The target is a response regulator from an unclassified Sphingomonas.

Target sequence: MHALIIENQFLIATHVEDCLRDLRYKSFDVVETQEASIAAAEEHCPDLITADHKLALGTGVDAIHAICADRNIPFVLITCYPKEVERELPDAKILAKPISSDALSDAVREAVAAVGKTSGSQHADI

Starting nanobody, numbered sequentially along the chain: QVQLVESGGGLVQAGGSLRLSCAASGSAISDLEIGWYRQAPGKQRDFLAVIDQDGDINYADSVKGRFTISRDNAKNTAYLQMNSLKVEDTAVYYCAAAYSVSDKEIYWGQGTQVTVSS

Modelled complex:
């Protein structure tokens, strides 16, 4: 499985990657900006997105809106600003920084389960 | 090449304080993301705190409110101020540095032992 990690702090991104390897994600894109995340998702569609809200350029919420506009990809938001993110994406799985591996594991399972329920019928062409 | 040397570890009683230092060479510390980690015997290395090039800071929940990361660009040194220490804070503490996500390289110090006695 392939994960897209949208995080401008590389030491945190590496910690997230290590946690996701324990959840059987084997390949990763790590990007720092909203624009780079959109390009990476187009080049290799992820099976999971993890995103910080505050990015070097843009926000994780705006990146998720753009990437998931026509695709149903599970995502977890990892942020120091959970109340602001809740207003932007009220049903999002949100983790406050910093991340324990158990909290991330639970949030990923919940996000994947939520997508499975909404996309249990088929995907559309295009 | 970036090199990091930690100092300031030692033995301290529970409730006490220590300040760890991470002296950087081979790069200006203002060009680096700096983090602190710790590893107790038989455990995985735990993330504690990070300060990036823009001065944005994040802490692990386990140390938030007790530990403070900072840096002094003129001395090319980062710090971890540790207050209200507990026996479970006993570990080897590591400084880490990275330039950017695209470099995909983390530079580690050799570690400094912190022992908290009750």
């Amino acid at each position: 499985m392939h994960a897209l990690i949208i995080e401008n702090q590389f030491l945190i991104a590496t910690h997230v990657e290590d946690c996701l390897r324990d959840l059987r994600y084997k390949s990763f894109d790590v990007v720092e900006t909203q624009e780079a995340s959109i390009a990476a998702a187009e080049e290799h569609c992820p099976d999971l997105i993890t995103a910080d809200h505050k990015l070097a350029l843009g926000t994780g919420v705006d990146a998720i809106h753009a990437i998931c506009a026509d695709r149903n990809i599970p995502f977890v938001l990892i942020t120091c600003y959970p109340k602001e993110v809740e207003r932007e994406l009220p049903d999002a799985k949100i983790l406050a920084k910093p991340i324990s591996s158990d909290a991330l594991s639970d949030a990923v399972r919940e996000a994947v389960a939520a997508v499975g329920k909404t996309s249990g019928s088929q995907h559309a062409d295009i | 090449q970036v090199q990091l040397v930690e100092s300031g570890g030692g033995l301290v009683q529970a409730g006490g304080s220590l300040r760890l230092s991470c002296a950087a060479s081979g790069s200006a510390i203002s060009d680096l993301e700096i983090g602190w980690y710790r590893q107790a015997p038989g455990k995985q290395r735990d993330f504690l705190a990070v300060i990036d090039q823009d001065g944005d800071i994040n802490y692990a929940d386990s140390v938030k409110g007790r530990f403070t990361i900072s840096r002094d660009n003129a001395k090319n040194t980062a710090y971890l101020q540790m207050n209200s220490l507990k026996v479970e804070d006993t570990a080897v503490y590591y400084c880490a540095a990275a330039y950017s996500v695209s470099d995909k390289e983390i530079y580690w110090g050799q570690g400094t032992q912190v022992t908290v006695s009750s």

Every structure and binding effect here is computed, a presumably sensible estimate from structure prediction rather than a measurement.

## Mutant 1

I34L+D52F+V101K, one replacement in each CDR, is expected to reduce affinity. Neither this mutant nor the starting nanobody can be placed reliably on the target, so contacts cannot explain the difference. The starting design remains the parent.

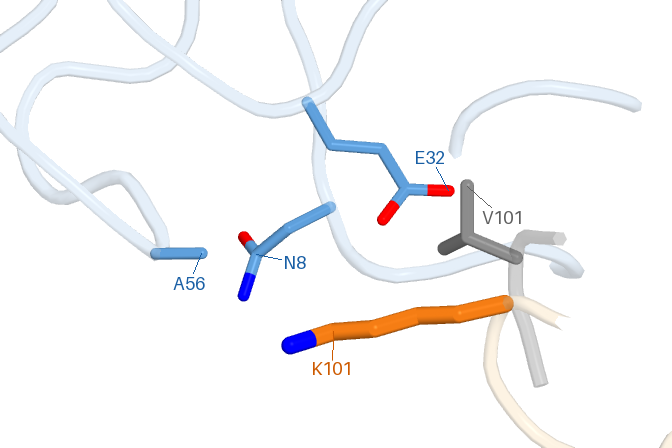
V101K near target N8, E32 and A56, with the parent overlaid on the mutant's pose (old side chain gray, new one orange, target residues blue). Each close-up shows one of several predicted models, with close polar atoms joined by dashes; a bond that most other predictions lack is treated as absent in the text.

## Mutant 2

With D56S in CDR2, predicted binding is improved. The nanobody now takes up a well-defined position, in which S56 only grazes target Q9. So light a contact suggests that the benefit comes from removing the carboxylate or changing the loop's preferred shape. D56S is carried forward.

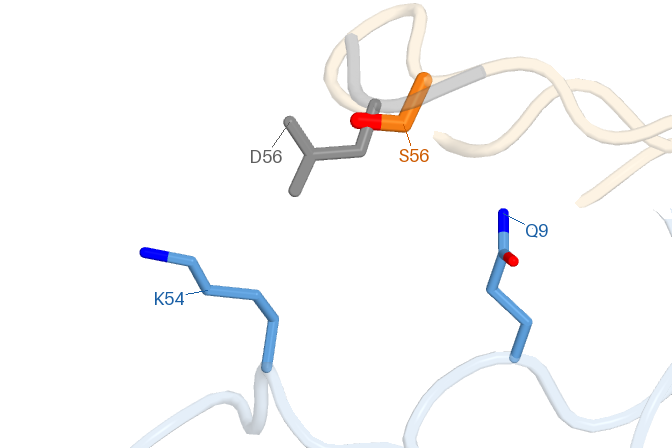
D56S beside target Q9 and K54.

## Mutant 3

Y99R in CDR3 is inferior to the parent by the score and is not kept. Neither side chain makes lasting contact with the target, so the effect is probably indirect. Binder A98 gains contact with target L11, but framework Y37 loses it. Target D18 also loses a backbone hydrogen bond with binder Q44 and a salt bridge with binder R45.

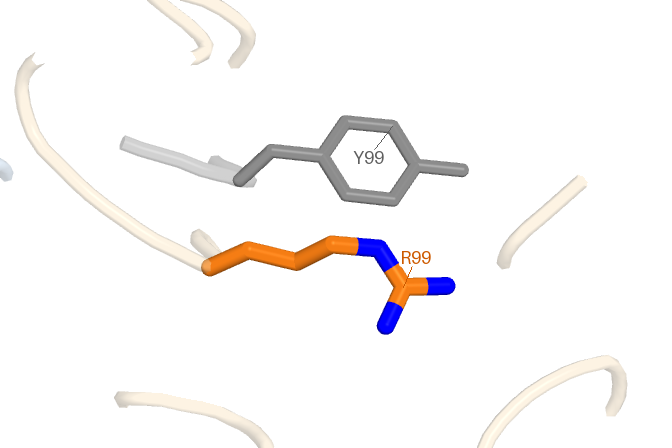
Y99R, with no target residue near enough to show.

## Mutant 4

Predicted affinity increases sharply with I34M+N58I+Y59L+Y99R, which becomes the parent. In CDR2, N58 hydrogen-bonds to target Q9 and rests against I12 and K97. I58 gives up that bond but adds target C80 and P98, a largely nonpolar patch that plausibly suits isoleucine.

Binder positions 34 and 59 remain marginal contacts, and R99 has no stable partner. Framework F47 picks up target P98, while binder D61 loses a backbone hydrogen bond to target I99. N58I is the likeliest contributor, though it is not isolated here.

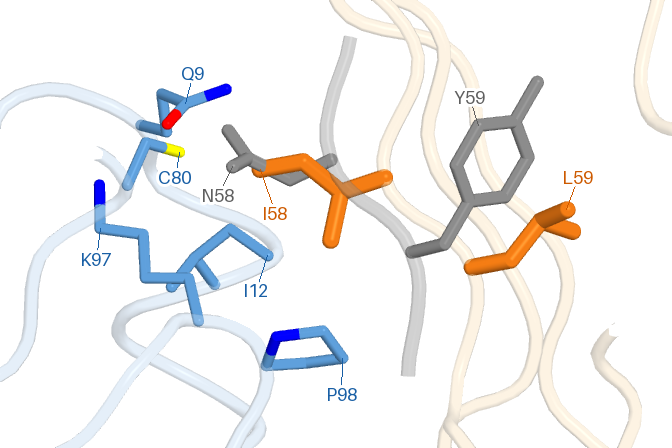
N58I+Y59L among target Q9, I12, C80, K97 and P98.

## Mutant 5

A98S+S100T+S102H greatly reduces predicted binding. In the parent's CDR3, A98 lies against target F10, S100 skims target F10 and E32, and S102 hydrogen-bonds to E32 through both backbone and side chain. The mutant has no dependable binding mode. A new hydroxyl or extra bulk beside the phenyl ring may be unfavorable, but the three effects cannot be separated.

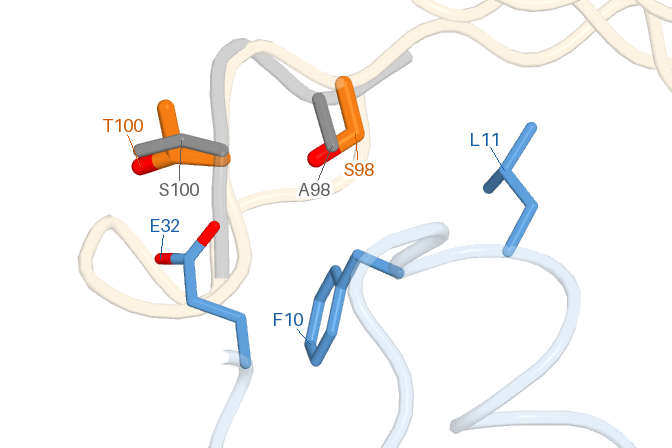
A98S+S100T near target F10, L11 and E32.

## Mutant 6

G35T+I58V+L59F is far inferior by the score, and the model no longer settles on a complex. Valine shortens the binder side chain that spans target I12, C80, K97 and P98. The other replacements add bulk where binder G35 just reaches target L11 and binder L59 just reaches target P98. Either lost packing or crowding could be responsible. Mutant 4 stays the parent.

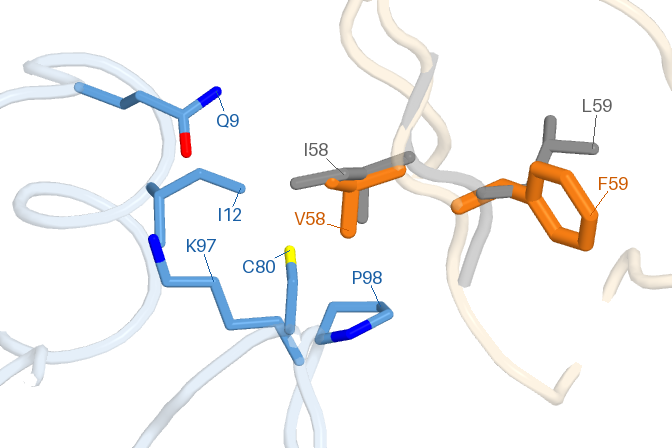
I58V+L59F superposed on the parent's pose, with target Q9, I12, C80, K97 and P98.

## Mutant 7

With I58T+A97F+S100G+S102A, predicted affinity decreases steeply. The smaller, more polar T58 retains only target I12 from the isoleucine's patch, and A102 loses the serine's hydrogen bonds to target E32. Binder F97 finds no steady partner, while G100 merely brushes target N8 and F10.

New hydrogen bonds form elsewhere, including one from binder Q53 to target Q9, but binder Y37 loses its bond to the target L11 backbone. The losses appear to outweigh the gains.

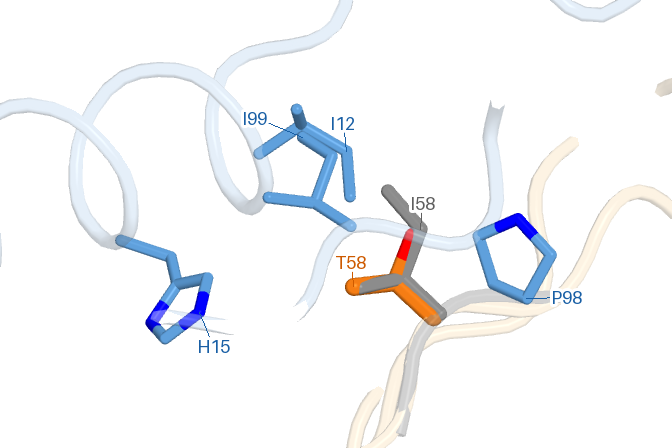
I58T with target I12, H15, P98 and I99, the parent overlaid on the mutant's pose.

## Mutant 8

E33W+L59V+A98K+S100Y is expected to reduce affinity severely, and its placement is uncertain. The parent's E33, in CDR1, lies along target Q9, F10 and L11 and hydrogen-bonds to the backbone of the latter two. These begin a helix, where exposed amide groups typically welcome a carboxylate, a role tryptophan cannot fill. Binder K98 and Y100 also add bulk near target F10, so no single replacement can be blamed.

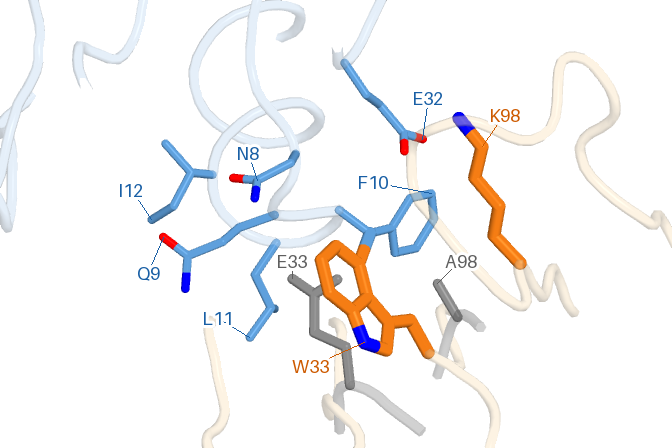
E33W+A98K with target N8, Q9, F10, L11, I12 and E32.

## Mutant 9

S102H+D103P+I106V is expected to enhance affinity. H102 keeps both kinds of hydrogen bond to target E32 and adds packing against target V31 and E32. P103 lightly touches target F10 and may stiffen CDR3. The shorter V106 holds target L11 but releases F10 and T14.

Neighboring contacts rearrange: binder K104 now meets target F10, binder A98 moves from F10 to L11, and binder S100 bonds to the target N8 backbone. S102H also appears in mutant 5, so its value may depend on the surrounding loop. All three replacements pass into the new parent.

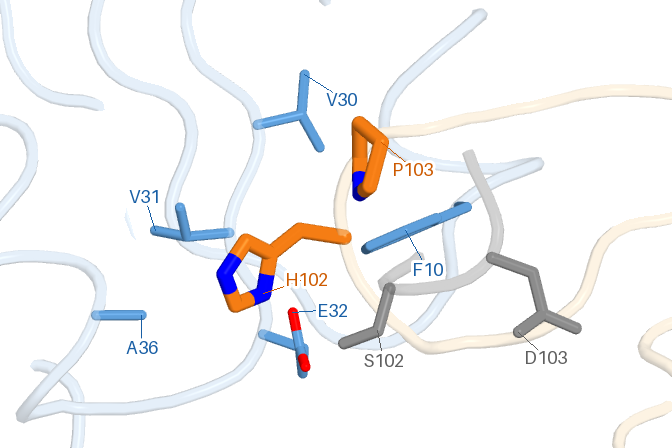
S102H+D103P near target F10, V30, V31, E32 and A36.

## Mutant 10

Predicted binding is much reduced by I58A, and no reliable complex emerges. A methyl group presumably cannot cover target I12, C80, K97 and P98 as isoleucine does. This single replacement is the most direct evidence that the modelled interface depends on binder I58.

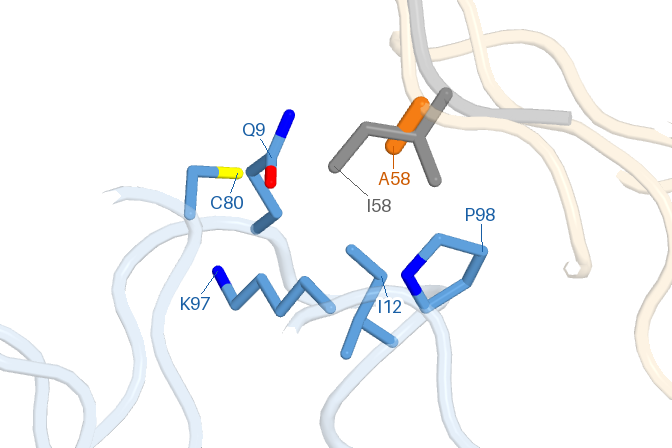
I58A facing target Q9, I12, C80, K97 and P98.

## Mutant 11

By the score, M34Y+I58L+L59Y+A98W is greatly inferior to the parent. Its binding geometry is unresolved, leaving only the old contacts as a guide. Tryptophan may be too large where binder A98 meets target L11, and leucine may fit the patch around target P98 less well than isoleucine. Both tyrosines replace residues at the fringe of the interface. Mutant 9 remains the parent.

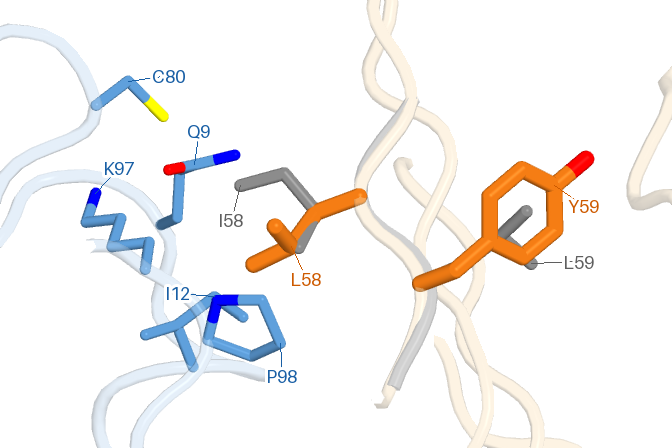
I58L+L59Y superposed on the parent's pose, with target Q9, I12, C80, K97 and P98.

## Mutant 12

I58F+L59F+S100N+V106L brings a large decrease in predicted affinity. The nanobody shifts, and F58 leaves the isoleucine's patch for target H15, I99, S101 and L104. F59 lies along target P98, I99 and S100 and makes backbone hydrogen bonds to I99 and S101. Binder N100 adds bonds to target Q9 and the F10 backbone, while L106 nearly loses target L11.

In the framework, Y37 loses its bonds to the target L11 and H15 backbone, though it gains other contacts with H15. The new interactions seem to be a poor substitute for the parent's fit.

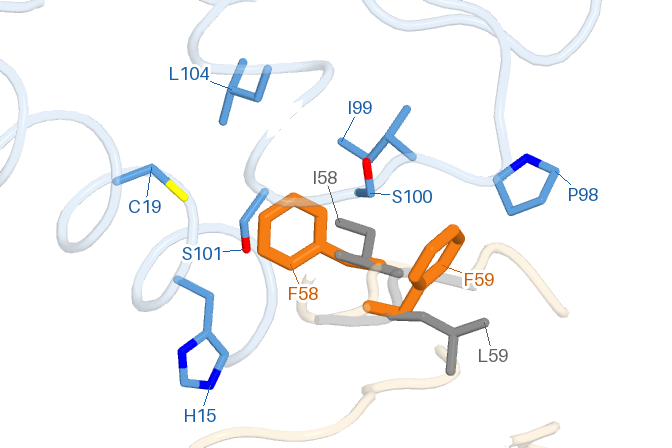
I58F+L59F with target H15, C19, P98, I99, S100, S101 and L104, the parent overlaid on the mutant's pose.

## Mutant 13

For A98M+K104H+V106M, predicted binding is strongly reduced, and the model cannot position the nanobody with confidence. The parent's K104 lies against target F10 and V30, hydrogen-bonds to T14 and forms a salt bridge with E17. Histidine is shorter and mostly neutral, so it is unlikely to do all of this. The methionines could also crowd target L11, which the smaller A98 and V106 already contact.

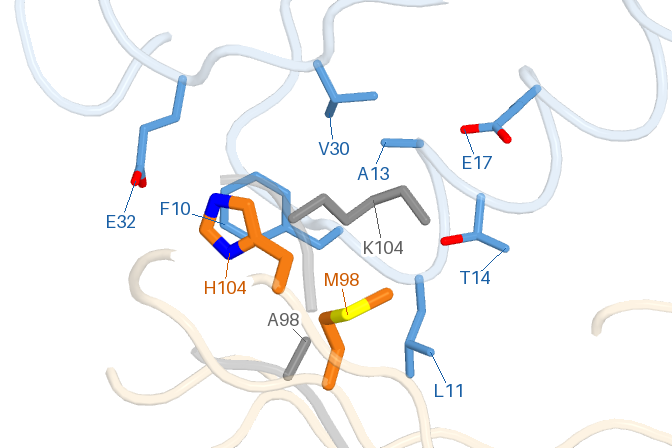
K104H+A98M among target F10, L11, A13, T14, E17, V30 and E32.

## Mutant 14

K104R is expected to reduce affinity by a wide margin. Arginine preserves the contacts with target F10 and V30 and the salt bridge with E17, but loses the hydrogen bond to T14. Although binder A98 regains target F10, binder S100 loses its bond to target N8, and H102 loses both target V31 and its backbone bond to E32. The broad guanidinium group probably unsettles CDR3, which suggests that positive charge alone is not enough.

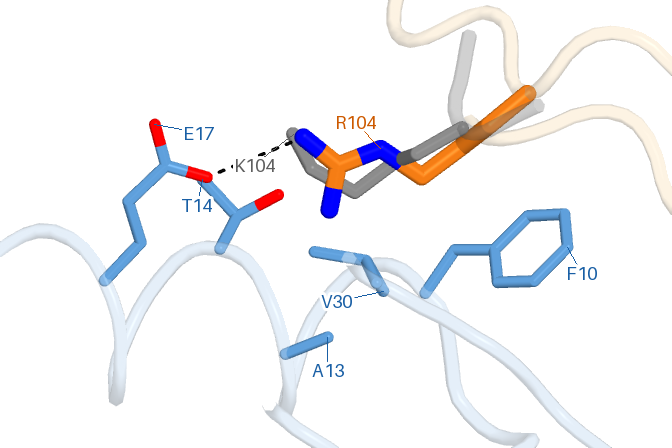
K104R beside target F10, A13, T14, E17 and V30.

## Mutant 15

Predicted affinity decreases with E33D. Aspartate keeps the charge but only grazes target Q9 and L11, and the hydrogen bonds to the F10 and L11 backbone disappear. One methylene shorter, it apparently cannot reach the start of the helix. Binder D52 also loses its hold on target Q9, and binder S100 its bond to target N8. The parent is retained.

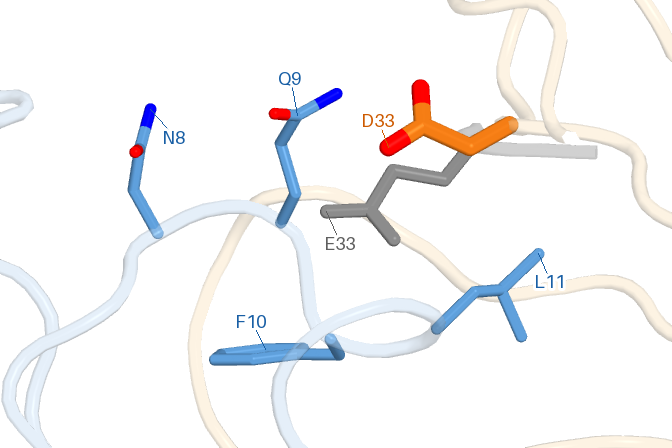
E33D near target N8, Q9, F10 and L11.

## What the predictions favor

The best design is mutant 9, which carries I34M+D56S+N58I+Y59L+Y99R+S102H+D103P+I106V. Its predicted binding is greatly improved over the start, and its interface is modelled with confidence.

Final sequence: QVQLVESGGGLVQAGGSLRLSCAASGSAISDLEMGWYRQAPGKQRDFLAVIDQDGSIILADSVKGRFTISRDNAKNTAYLQMNSLKVEDTAVYYCAAARSVHPKEVYWGQGTQVTVSS

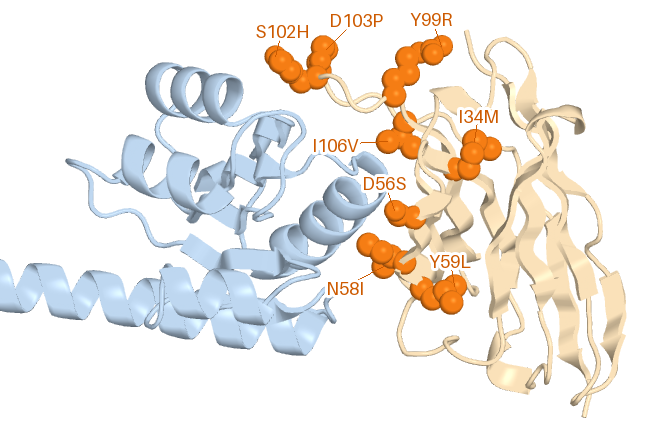
The final complex, with the target pale blue, the binder pale orange and side chains that differ from the start as orange spheres.

The predictions favor a binder that surrounds the target helix beginning at F10, and single replacements highlight three binder positions. Position 33 calls for glutamate, long enough to bond to the backbone at the helix start. Position 58 favors isoleucine, covering target I12, C80, K97 and P98. Position 104 favors lysine, whose chain crosses target F10 and V30 and whose amine reaches T14 and E17.

Other preferences rest on modelled contacts and combined replacements. Compact nonpolar binder residues V50, A96, A98 and V106 surround target L11, while binder D52, S100 and H102 hydrogen-bond to target Q9, N8 and E32, respectively. The framework contributes too: Y37 bonds to the helix backbone, F47 covers target I12, H15 and P98, and R45 pairs with target D18.

The predictions argue against aspartate at binder positions 33 and 56, alanine at 58 and arginine at 104. Less directly, they also disfavor bulky residues at 98. Even a replacement that preserves charge can lower predicted affinity here, so side-chain length and shape deserve as much attention as chemical class.